# Minibinder replacements against a Variovorax DUF3467 domain-containing protein

The target is a DUF3467 domain-containing protein from Variovorax.

Target sequence: MSQPPQATYIDDLHAPQVFADEVSGYWVNAGCVHITFDASRVDHSSDRCPVQRAAVLRVTLPIPIAQVLAVSLYDFLKQRGLAPSPGNGH

Starting minibinder: EFSFRGPFSSIKEALEELKKLAKENPENLGVIMLMVLLTILQFARNGDDDDEEVLEELFELFEEIYKELNS

Predicted structure:
């Protein structure tokens, strides 16, 4: 009555699992960013087609969430020695 | 309000475009910070020694935006 309960987390095993190794592009509109990810694929429907890059995932984030993602991802990688960093100052 | 499409032909081209976006879109620096970070990570994984100086400039851009948003 005085406060809503906090949301609980559910790890839904049917959440999609997607490999992507490149960002194809960004589009910012109406307070959100739309990010397209791509990965290489081989088209087996024809004879020995060359490898192609294909869009595999599109994600839409409100801009504040994109900012949180940038900061938290960088901090996580830096703490574990996985981020490239310039050789000083910090 | 803006779009950015296609793979960069070089890391230096990516740097210059990201600097331009940050100047032209100060209201959207949060998303531009993410764009800079993902660009750094993509090119750092490639391991090209010729890219090291530009990667340092990208990191400086990331830090400049981070300071602006937290000041």
């Amino acid at each position: 009555m005085s406060q809503p309960p906090q949301a609980t987390y559910i790890d839904d095993l049917h959440a999609p699992q997607v490999f992507a190794d490149e960002v194809s592009g960004y589009w910012v509109n109406a307070g959100c960013v739309h990010i397209t990810f791509d990965a290489s694929r081989v088209d087996h429907s024809s004879d020995r087609c060359p490898v192609q890059r294909a869009a595999v995932l599109r994600v839409t984030l409100p801009i504040p969430i994109a900012q949180v993602l940038a900061v938290s991802l960088y901090d996580f990688l830096k703490q574990r020695g996985l981020a490239p960093s310039p050789g000083n100052g910090h | 309000e803006f779009s950015f499409r296609g793979p960069f032909s070089s890391i230096k081209e990516a740097l210059e475009e990201l600097k331009k976006l940050a100047k032209e879109n100060p209201e959207n620096l949060g998303v531009i910070m993410l764009m800079v970070l993902l660009t750094i990570l993509q090119f750092a994984r490639n391991g090209d020694d010729d890219d090291e100086e530009v990667l340092e400039e990208l990191f400086e851009l990331f830090e400049e935006i981070y300071k602006e948003l937290n000041s």

All structures and binding effects here, however plausible, are predictions rather than measurements.

## N28T, R45V and F59Y

Do N28T, R45V and F59Y raise binding? They don't; predicted binding is flat, and the starting design stays. Binder Y59 keeps phenylalanine's contacts with target Y74 and P86 and adds a hydrogen bond to Y74, while binder T28 settles against target I63. Valine at 45, however, loses arginine's hydrogen bond to the target's D21 backbone. Gains and losses may cancel.

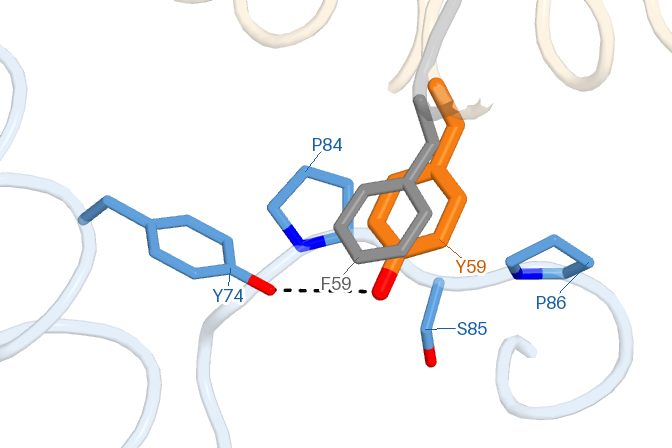
F59Y near target Y74 and P86, with the old side chain gray, the new one orange and target residues blue. These views use one predicted model apiece and draw its polar contacts as dashes; the description keeps to bonds found in a majority of the models.

## L34E, L37H and A44L

How do L34E, L37H and A44L change binding? They erode it sharply in the prediction, leaving no reliable placement for the mutant. In the binder's second helix, L34 lay against target A66, L69 and A70, L37 against A70, L73 and Y74, and A44 against P84. Burying charged or polar groups on this greasy surface is probably costly.

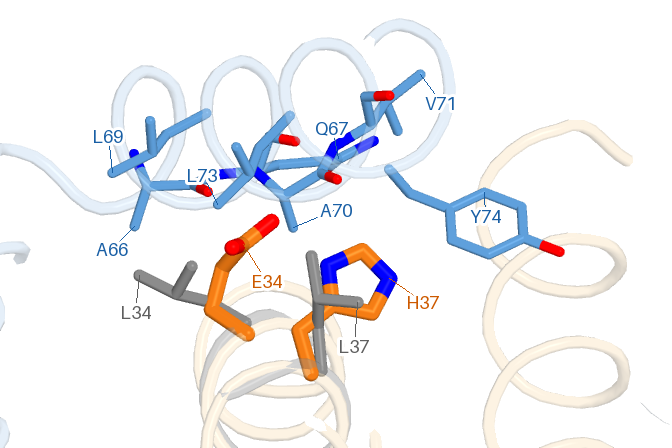
L34E and L37H laid onto the earlier design's pose, beside target A66, L69, A70, L73 and Y74.

## F2H, S3G and F4H

Which binds more strongly, the F2H, S3G and F4H mutant or the best design so far? The best design so far, by a wide predicted margin. The mutant's position is uncertain. Originally this binder strand pairs with a target strand, F2 and F4 making backbone hydrogen bonds and side-chain contacts with target V28 and Y26, and S3 touching target W27. Histidines are less hydrophobic, and glycine may loosen the strand.

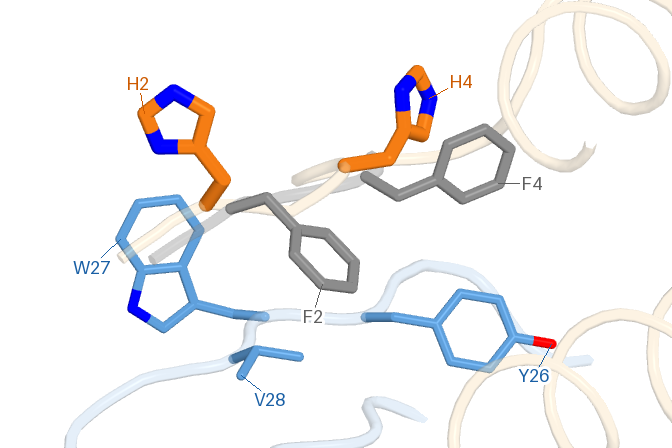
F2H and F4H beside target Y26, W27 and V28.

## E1S and G6L

Are E1S and G6L likely to hurt the interaction? No, they are predicted to help, and this mutant becomes the best design so far. Binder S1 rests against target N29, which glutamate only grazed. Binder L6 keeps glycine's backbone hydrogen bond to target S24 and adds a nonpolar contact with target V23. Either end of the paired strand could supply the gain.

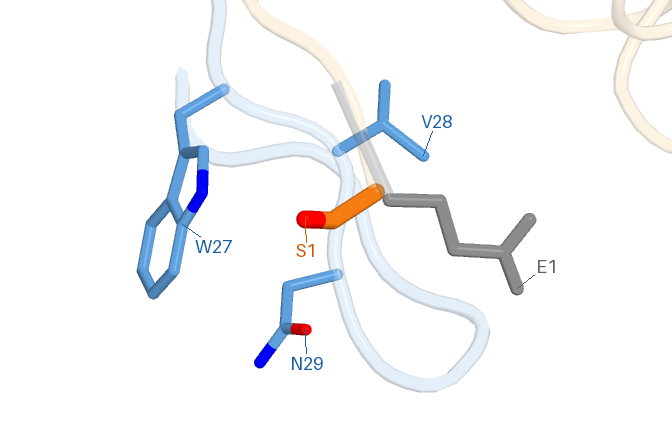
E1S beside target W27, V28 and N29.

## S1A and L37G

Do S1A and L37G raise binding? They don't; predicted binding falls steeply, and no dependable complex emerges. Alanine removes the hydroxyl from binder S1, next to target N29. Glycine at 37 seems the likelier cause, since it removes the side chain covering target A70, L73 and Y74 and tends to destabilize helices.

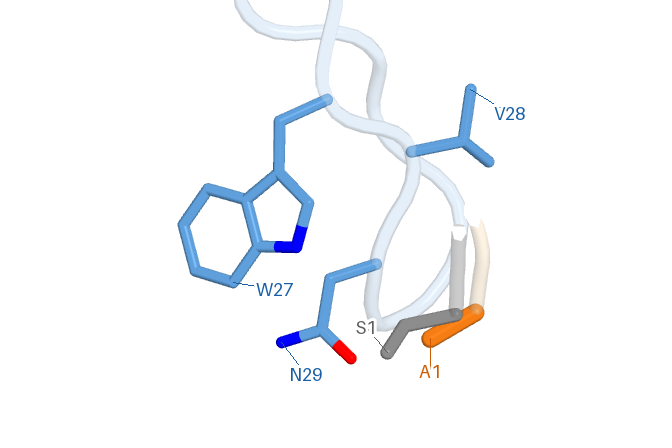
S1A beside target W27, V28 and N29.

## F2Y, M35L and L41V

What do F2Y, M35L and L41V do to binding? They greatly weaken it in the model, which cannot place the mutant with confidence. Binder F2 contacted target V28, M35 met target Y26, and L41 reached target L77 and P84. An added hydroxyl, a branched side chain and a shorter one could each spoil a close fit, but their effects cannot be separated.

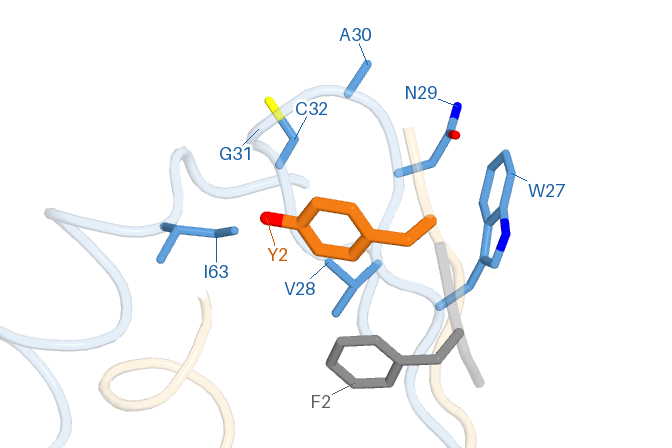
F2Y laid onto the earlier design's pose, near target V28, N29 and I63.

## M33A, Q42N and E56K

How does the M33A, Q42N and E56K mutant rank against the best design so far? It is predicted to bind less strongly. Binder M33 lay against target Q67 and A70, whereas alanine only skims A70. The shorter N42 nearly loses target E22, and K56 touches target P86 as glutamate did. Binder L6 also leaves target V23. New hydrogen bonds from binder E63 and Y66 to target Y74 and D75 evidently don't compensate.

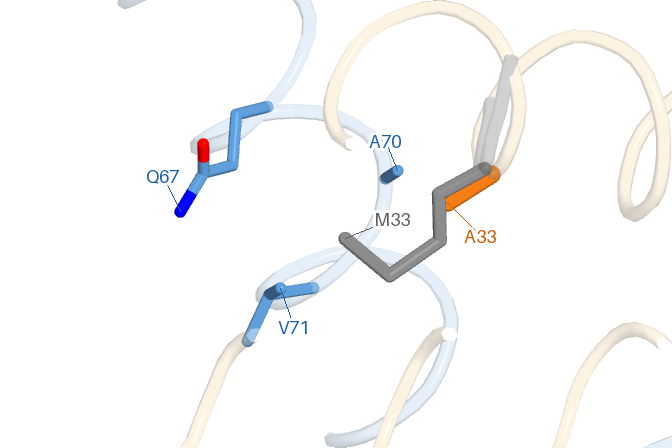
M33A beside target Q67, A70 and V71.

## S3T, N28D and M33A

Would S3T, N28D and M33A hurt the interaction? No, it is expected to stay about the same. Binder T3 keeps serine's contact with target W27, while D28 and A33 largely withdraw from target I63, Q67 and A70. Binder Y66 again gains contacts with target Y74 and D75. Since M33A is tolerated here, Q42N or E56K more likely explains the previous loss.

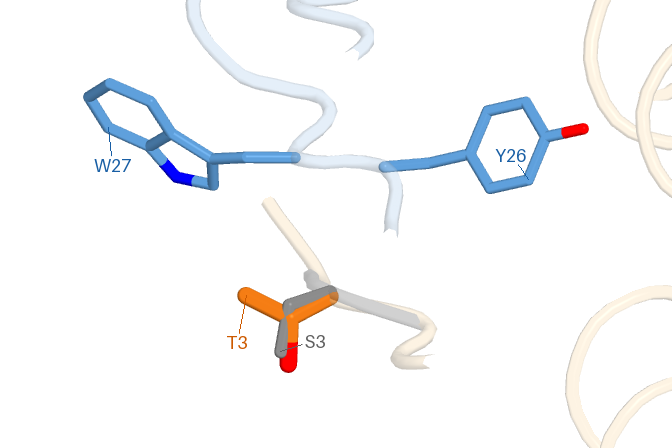
S3T beside target Y26 and W27.

## L34I and L37N

Do L34I and L37N strengthen binding? They don't; it is predicted to drop greatly, with no trustworthy binding arrangement. Both binder leucines covered the target helix around A70. Isoleucine stays nonpolar but branches close to the backbone, while asparagine brings a short polar group to target L73 and Y74. Lost hydrophobic cover at 37 again looks plausible, though L34I may contribute.

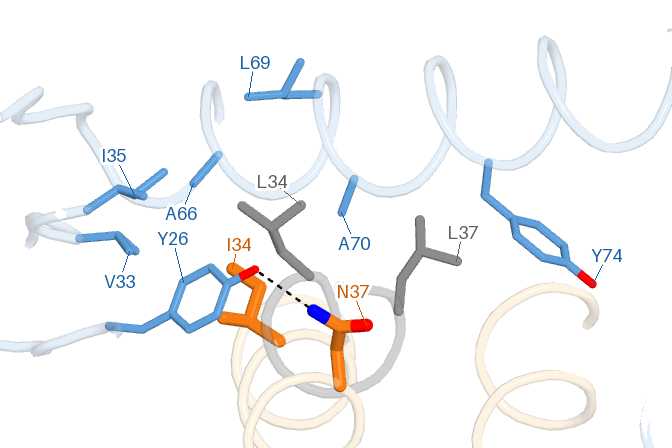
L34I and L37N near target A66, L69, A70 and Y74.

## L38Q, L41M and L69V

How do L38Q, L41M and L69V affect binding? They erode predicted binding severely. Binder residue 38 shifts from target Y26 to V23, and binder L6 loses its contact with V23. Binder M41 retains target P84 but loses L77, while binder V69 still meets target Q67. Binder V31 and L34 also leave target A66, suggesting that the central helix sits less snugly.

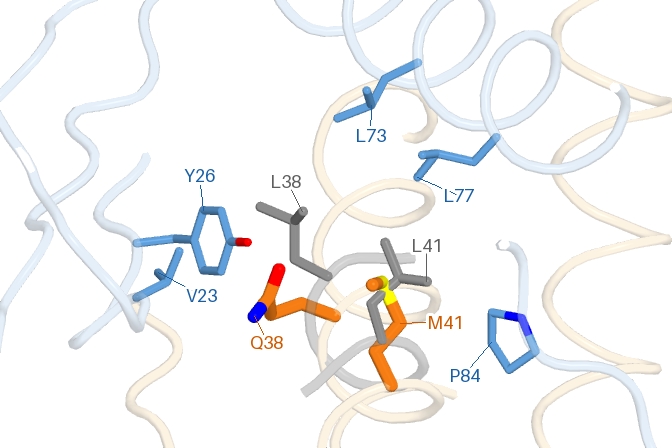
L38Q and L41M near target V23, Y26, L77 and P84.

## S3Y and E56Y

Which is stronger, the S3Y and E56Y mutant or the best design so far? Neither; they look equivalent in the prediction. Binder Y3 touches target W27 and binder Y56 touches target P86, just as the smaller residues did. Both sites seem to have room for a ring without rewarding it.

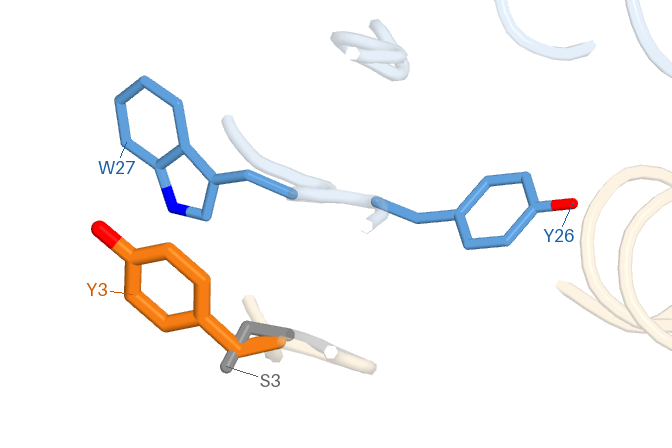
S3Y beside target Y26 and W27.

## F2I, F4I and A44L

Are F2I, F4I and A44L likely to harm the interaction? Yes, modelled binding is weaker. The binder's isoleucines keep the backbone hydrogen bonds to target V28 and Y26 but lose the side-chain contacts that the rings made. Binder L44 only brushes target P84, and binder I40 and S3 lose target P84 and W27, respectively. Strand pairing alone appears insufficient, though the extra bulk at 44 may also matter.

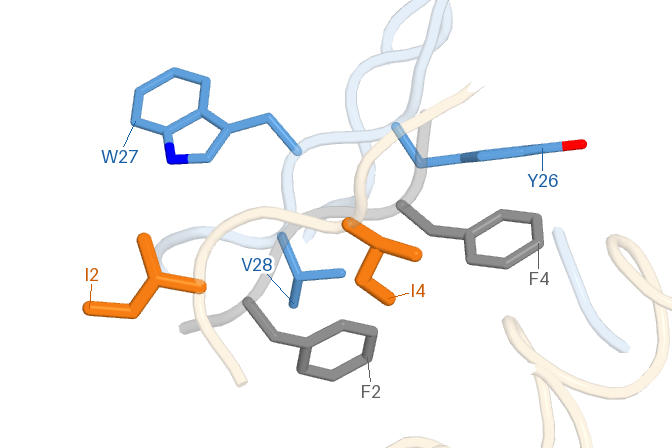
F2I and F4I beside target Y26, W27 and V28.

## Q42E and F59W

Do Q42E and F59W raise binding? They don't; computed binding is about level. Binder W59 keeps target Y74, trades P86 for A83 and P84, and hydrogen-bonds to P84's backbone. Meanwhile binder I40 loses P84, and binder E42 makes only faint contact with target E22, perhaps because like charges repel. The larger ring seems to redistribute contacts more than improve them.

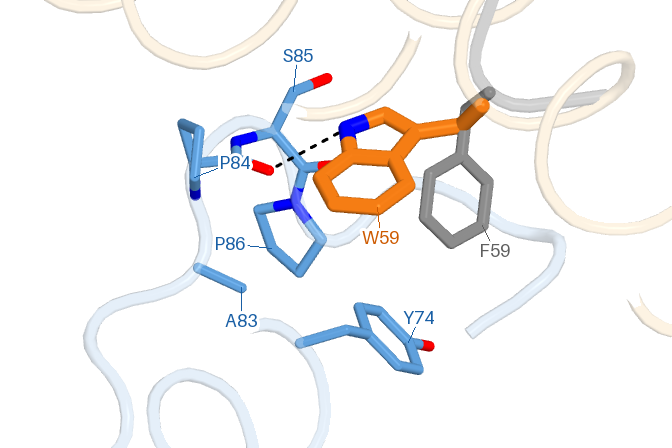
F59W near target Y74, A83, P84 and P86.

## F4W, V31I and L69N

How do F4W, V31I and L69N change binding? They cut predicted binding substantially. Binder W4 preserves phenylalanine's contacts with target Y26. Binder I31 keeps target V33 and I63 but loses V28 and A66, and binder N69 almost lets go of target Q67. Crowding at 4 or 31 is possible, but the contacts don't fully explain so large a drop.

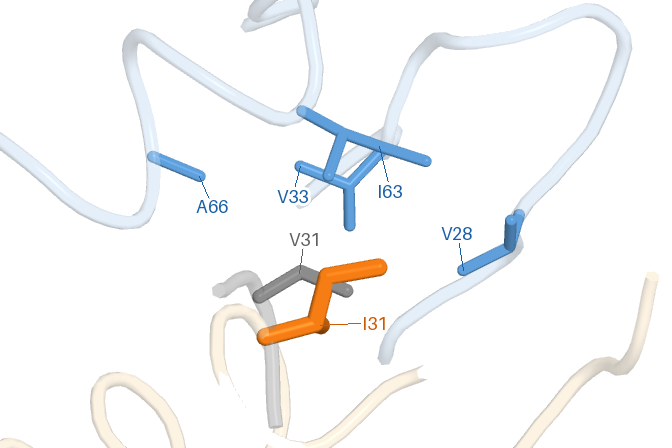
V31I among target V28, V33, I63 and A66.

## L6A, F8G and N28Y

Does the L6A, F8G and N28Y mutant outrank the best design so far? No, their predicted binding is similar. Binder A6 loses target V23 but keeps the backbone hydrogen bond to target S24. Binder F8 had no lasting target contact, and glycine only grazes target R53. Binder Y28 adds target V28 to its contact with I63. Either that offsets the loss, or leucine at 6 is dispensable.

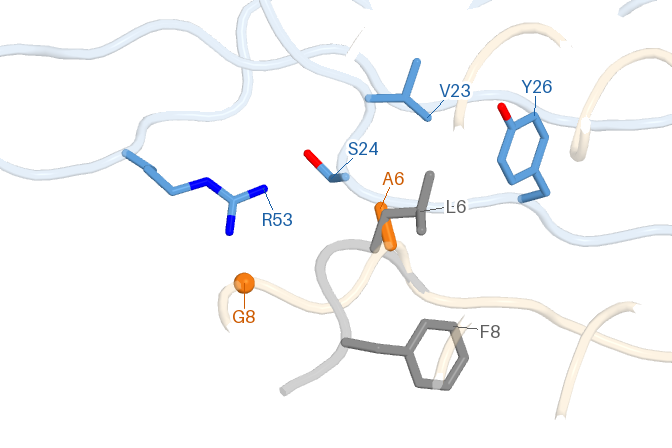
L6A and F8G near target V23, S24, Y26 and R53.

## S1G and Q42N

Might S1G and Q42N hurt the interaction? Yes, the prediction says they do. Binder G1 gives up serine's contact with target N29, and binder N42 falls short of target E22, although binder L6 gains target Y26. Q42N has now appeared in two weaker mutants while the longer glutamate was tolerated, so length may matter at 42. Losing S1 could count too.

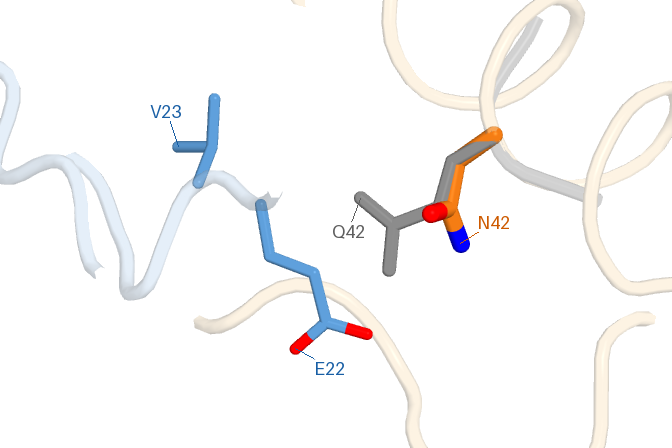
Q42N beside target E22 and V23.

## L37I and F62L

Do L37I and F62L improve binding? They don't; predicted binding holds steady. Binder I37 covers target A70, L73 and Y74 as leucine did, and binder L62 still reaches Y74. Binder M33, E63 and Y66 gain contacts with Y74, while binder V31 and L41 lose some of theirs. Position 37 seems to accept a different shape if size and nonpolar character remain.

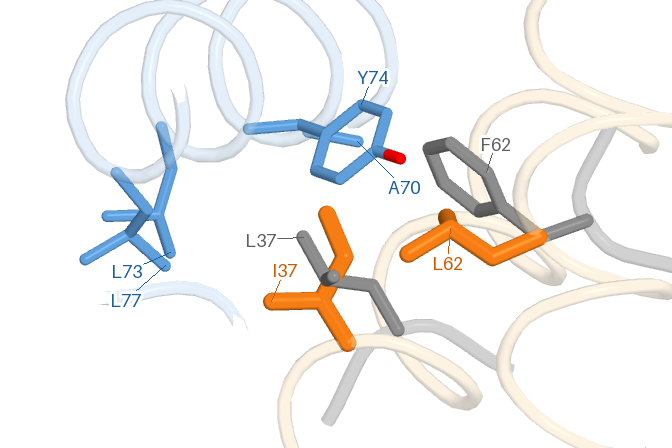
L37I and F62L near target A70, L73, Y74 and L77.

## L6Y, L37Q and L38M

What effect do L6Y, L37Q and L38M have on binding? They are predicted to weaken it greatly. Binder Q37 loses target A70 and L73 and scarcely reaches Y74. Binder M38 moves from target Y26 to V23, and binder Y6 leaves V23 while staying hydrogen-bonded to target S24. Binder V31 and L34 lose target A66 as well. The pattern fits a central helix that depends on nonpolar anchors.

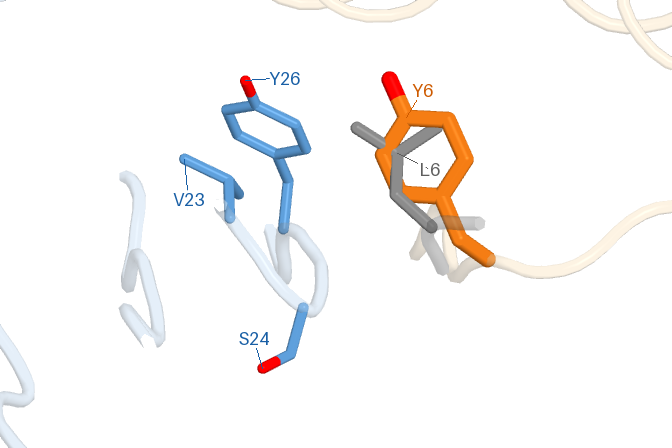
L6Y beside target V23, S24 and Y26.

## P7R, V31A and F59I

Which binds more strongly, the P7R, V31A and F59I mutant or the best design so far? The mutant appears stronger in the prediction and is carried forward. Binder P7 had no lasting contact, but arginine forms salt bridges with target E22 and D38, despite lying near the positive target R53. Unlike proline, it also has a backbone NH, and it gains a backbone hydrogen bond with target S24.

Binder A31 keeps target V33 and I63 while losing V28 and A66, and binder I59 trades target Y74 for P84 while keeping P86. Binder L6 and N28 gain target Y26 and V28, respectively. R7 is an appealing explanation, but no mutant isolates it.

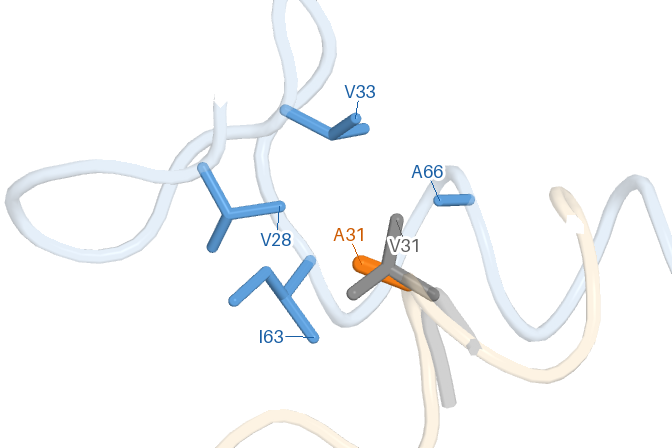
V31A among target V28, V33, I63 and A66.

## The design with E1S, G6L, P7R, V31A and F59I

This is the best design overall, predicted to bind far better than the start through a confidently modelled interface.

Final sequence: SFSFRLRFSSIKEALEELKKLAKENPENLGAIMLMVLLTILQFARNGDDDDEEVLEELIELFEEIYKELNS

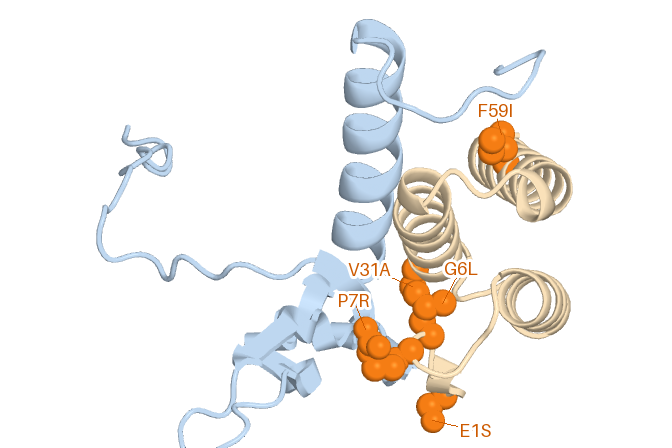
The whole final complex, with the target pale blue, the binder pale orange and side chains that differ from the start as orange spheres.

## What does this target want from a binder?

The predictions favor a binder strand paired along target S24 to V28, with phenylalanines at binder 2 and 4 lying against target V28 and Y26. They also favor the combination of serine at 1, leucine at 6 and arginine at 7, whose charge complements target E22 and D38.

In the binder's central helix, they favor leucines at 34, 37, 38 and 41, covering the target helix from A66 to L77 as well as target Y26. Isoleucine is tolerated at 37. Small nonpolar residues suit binder 31 and 44, and glutamine suits 42. Binder 3, 28, 56 and 59 accept varied side chains.

The predictions disfavor polar residues or glycine at binder 37, replacing the strand's phenylalanines, and shortening 42 to asparagine. Mutants altering binder L34, L38, L41 or L69 also fare poorly. Because replacements always come in groups, these preferences remain inferences about the individual positions.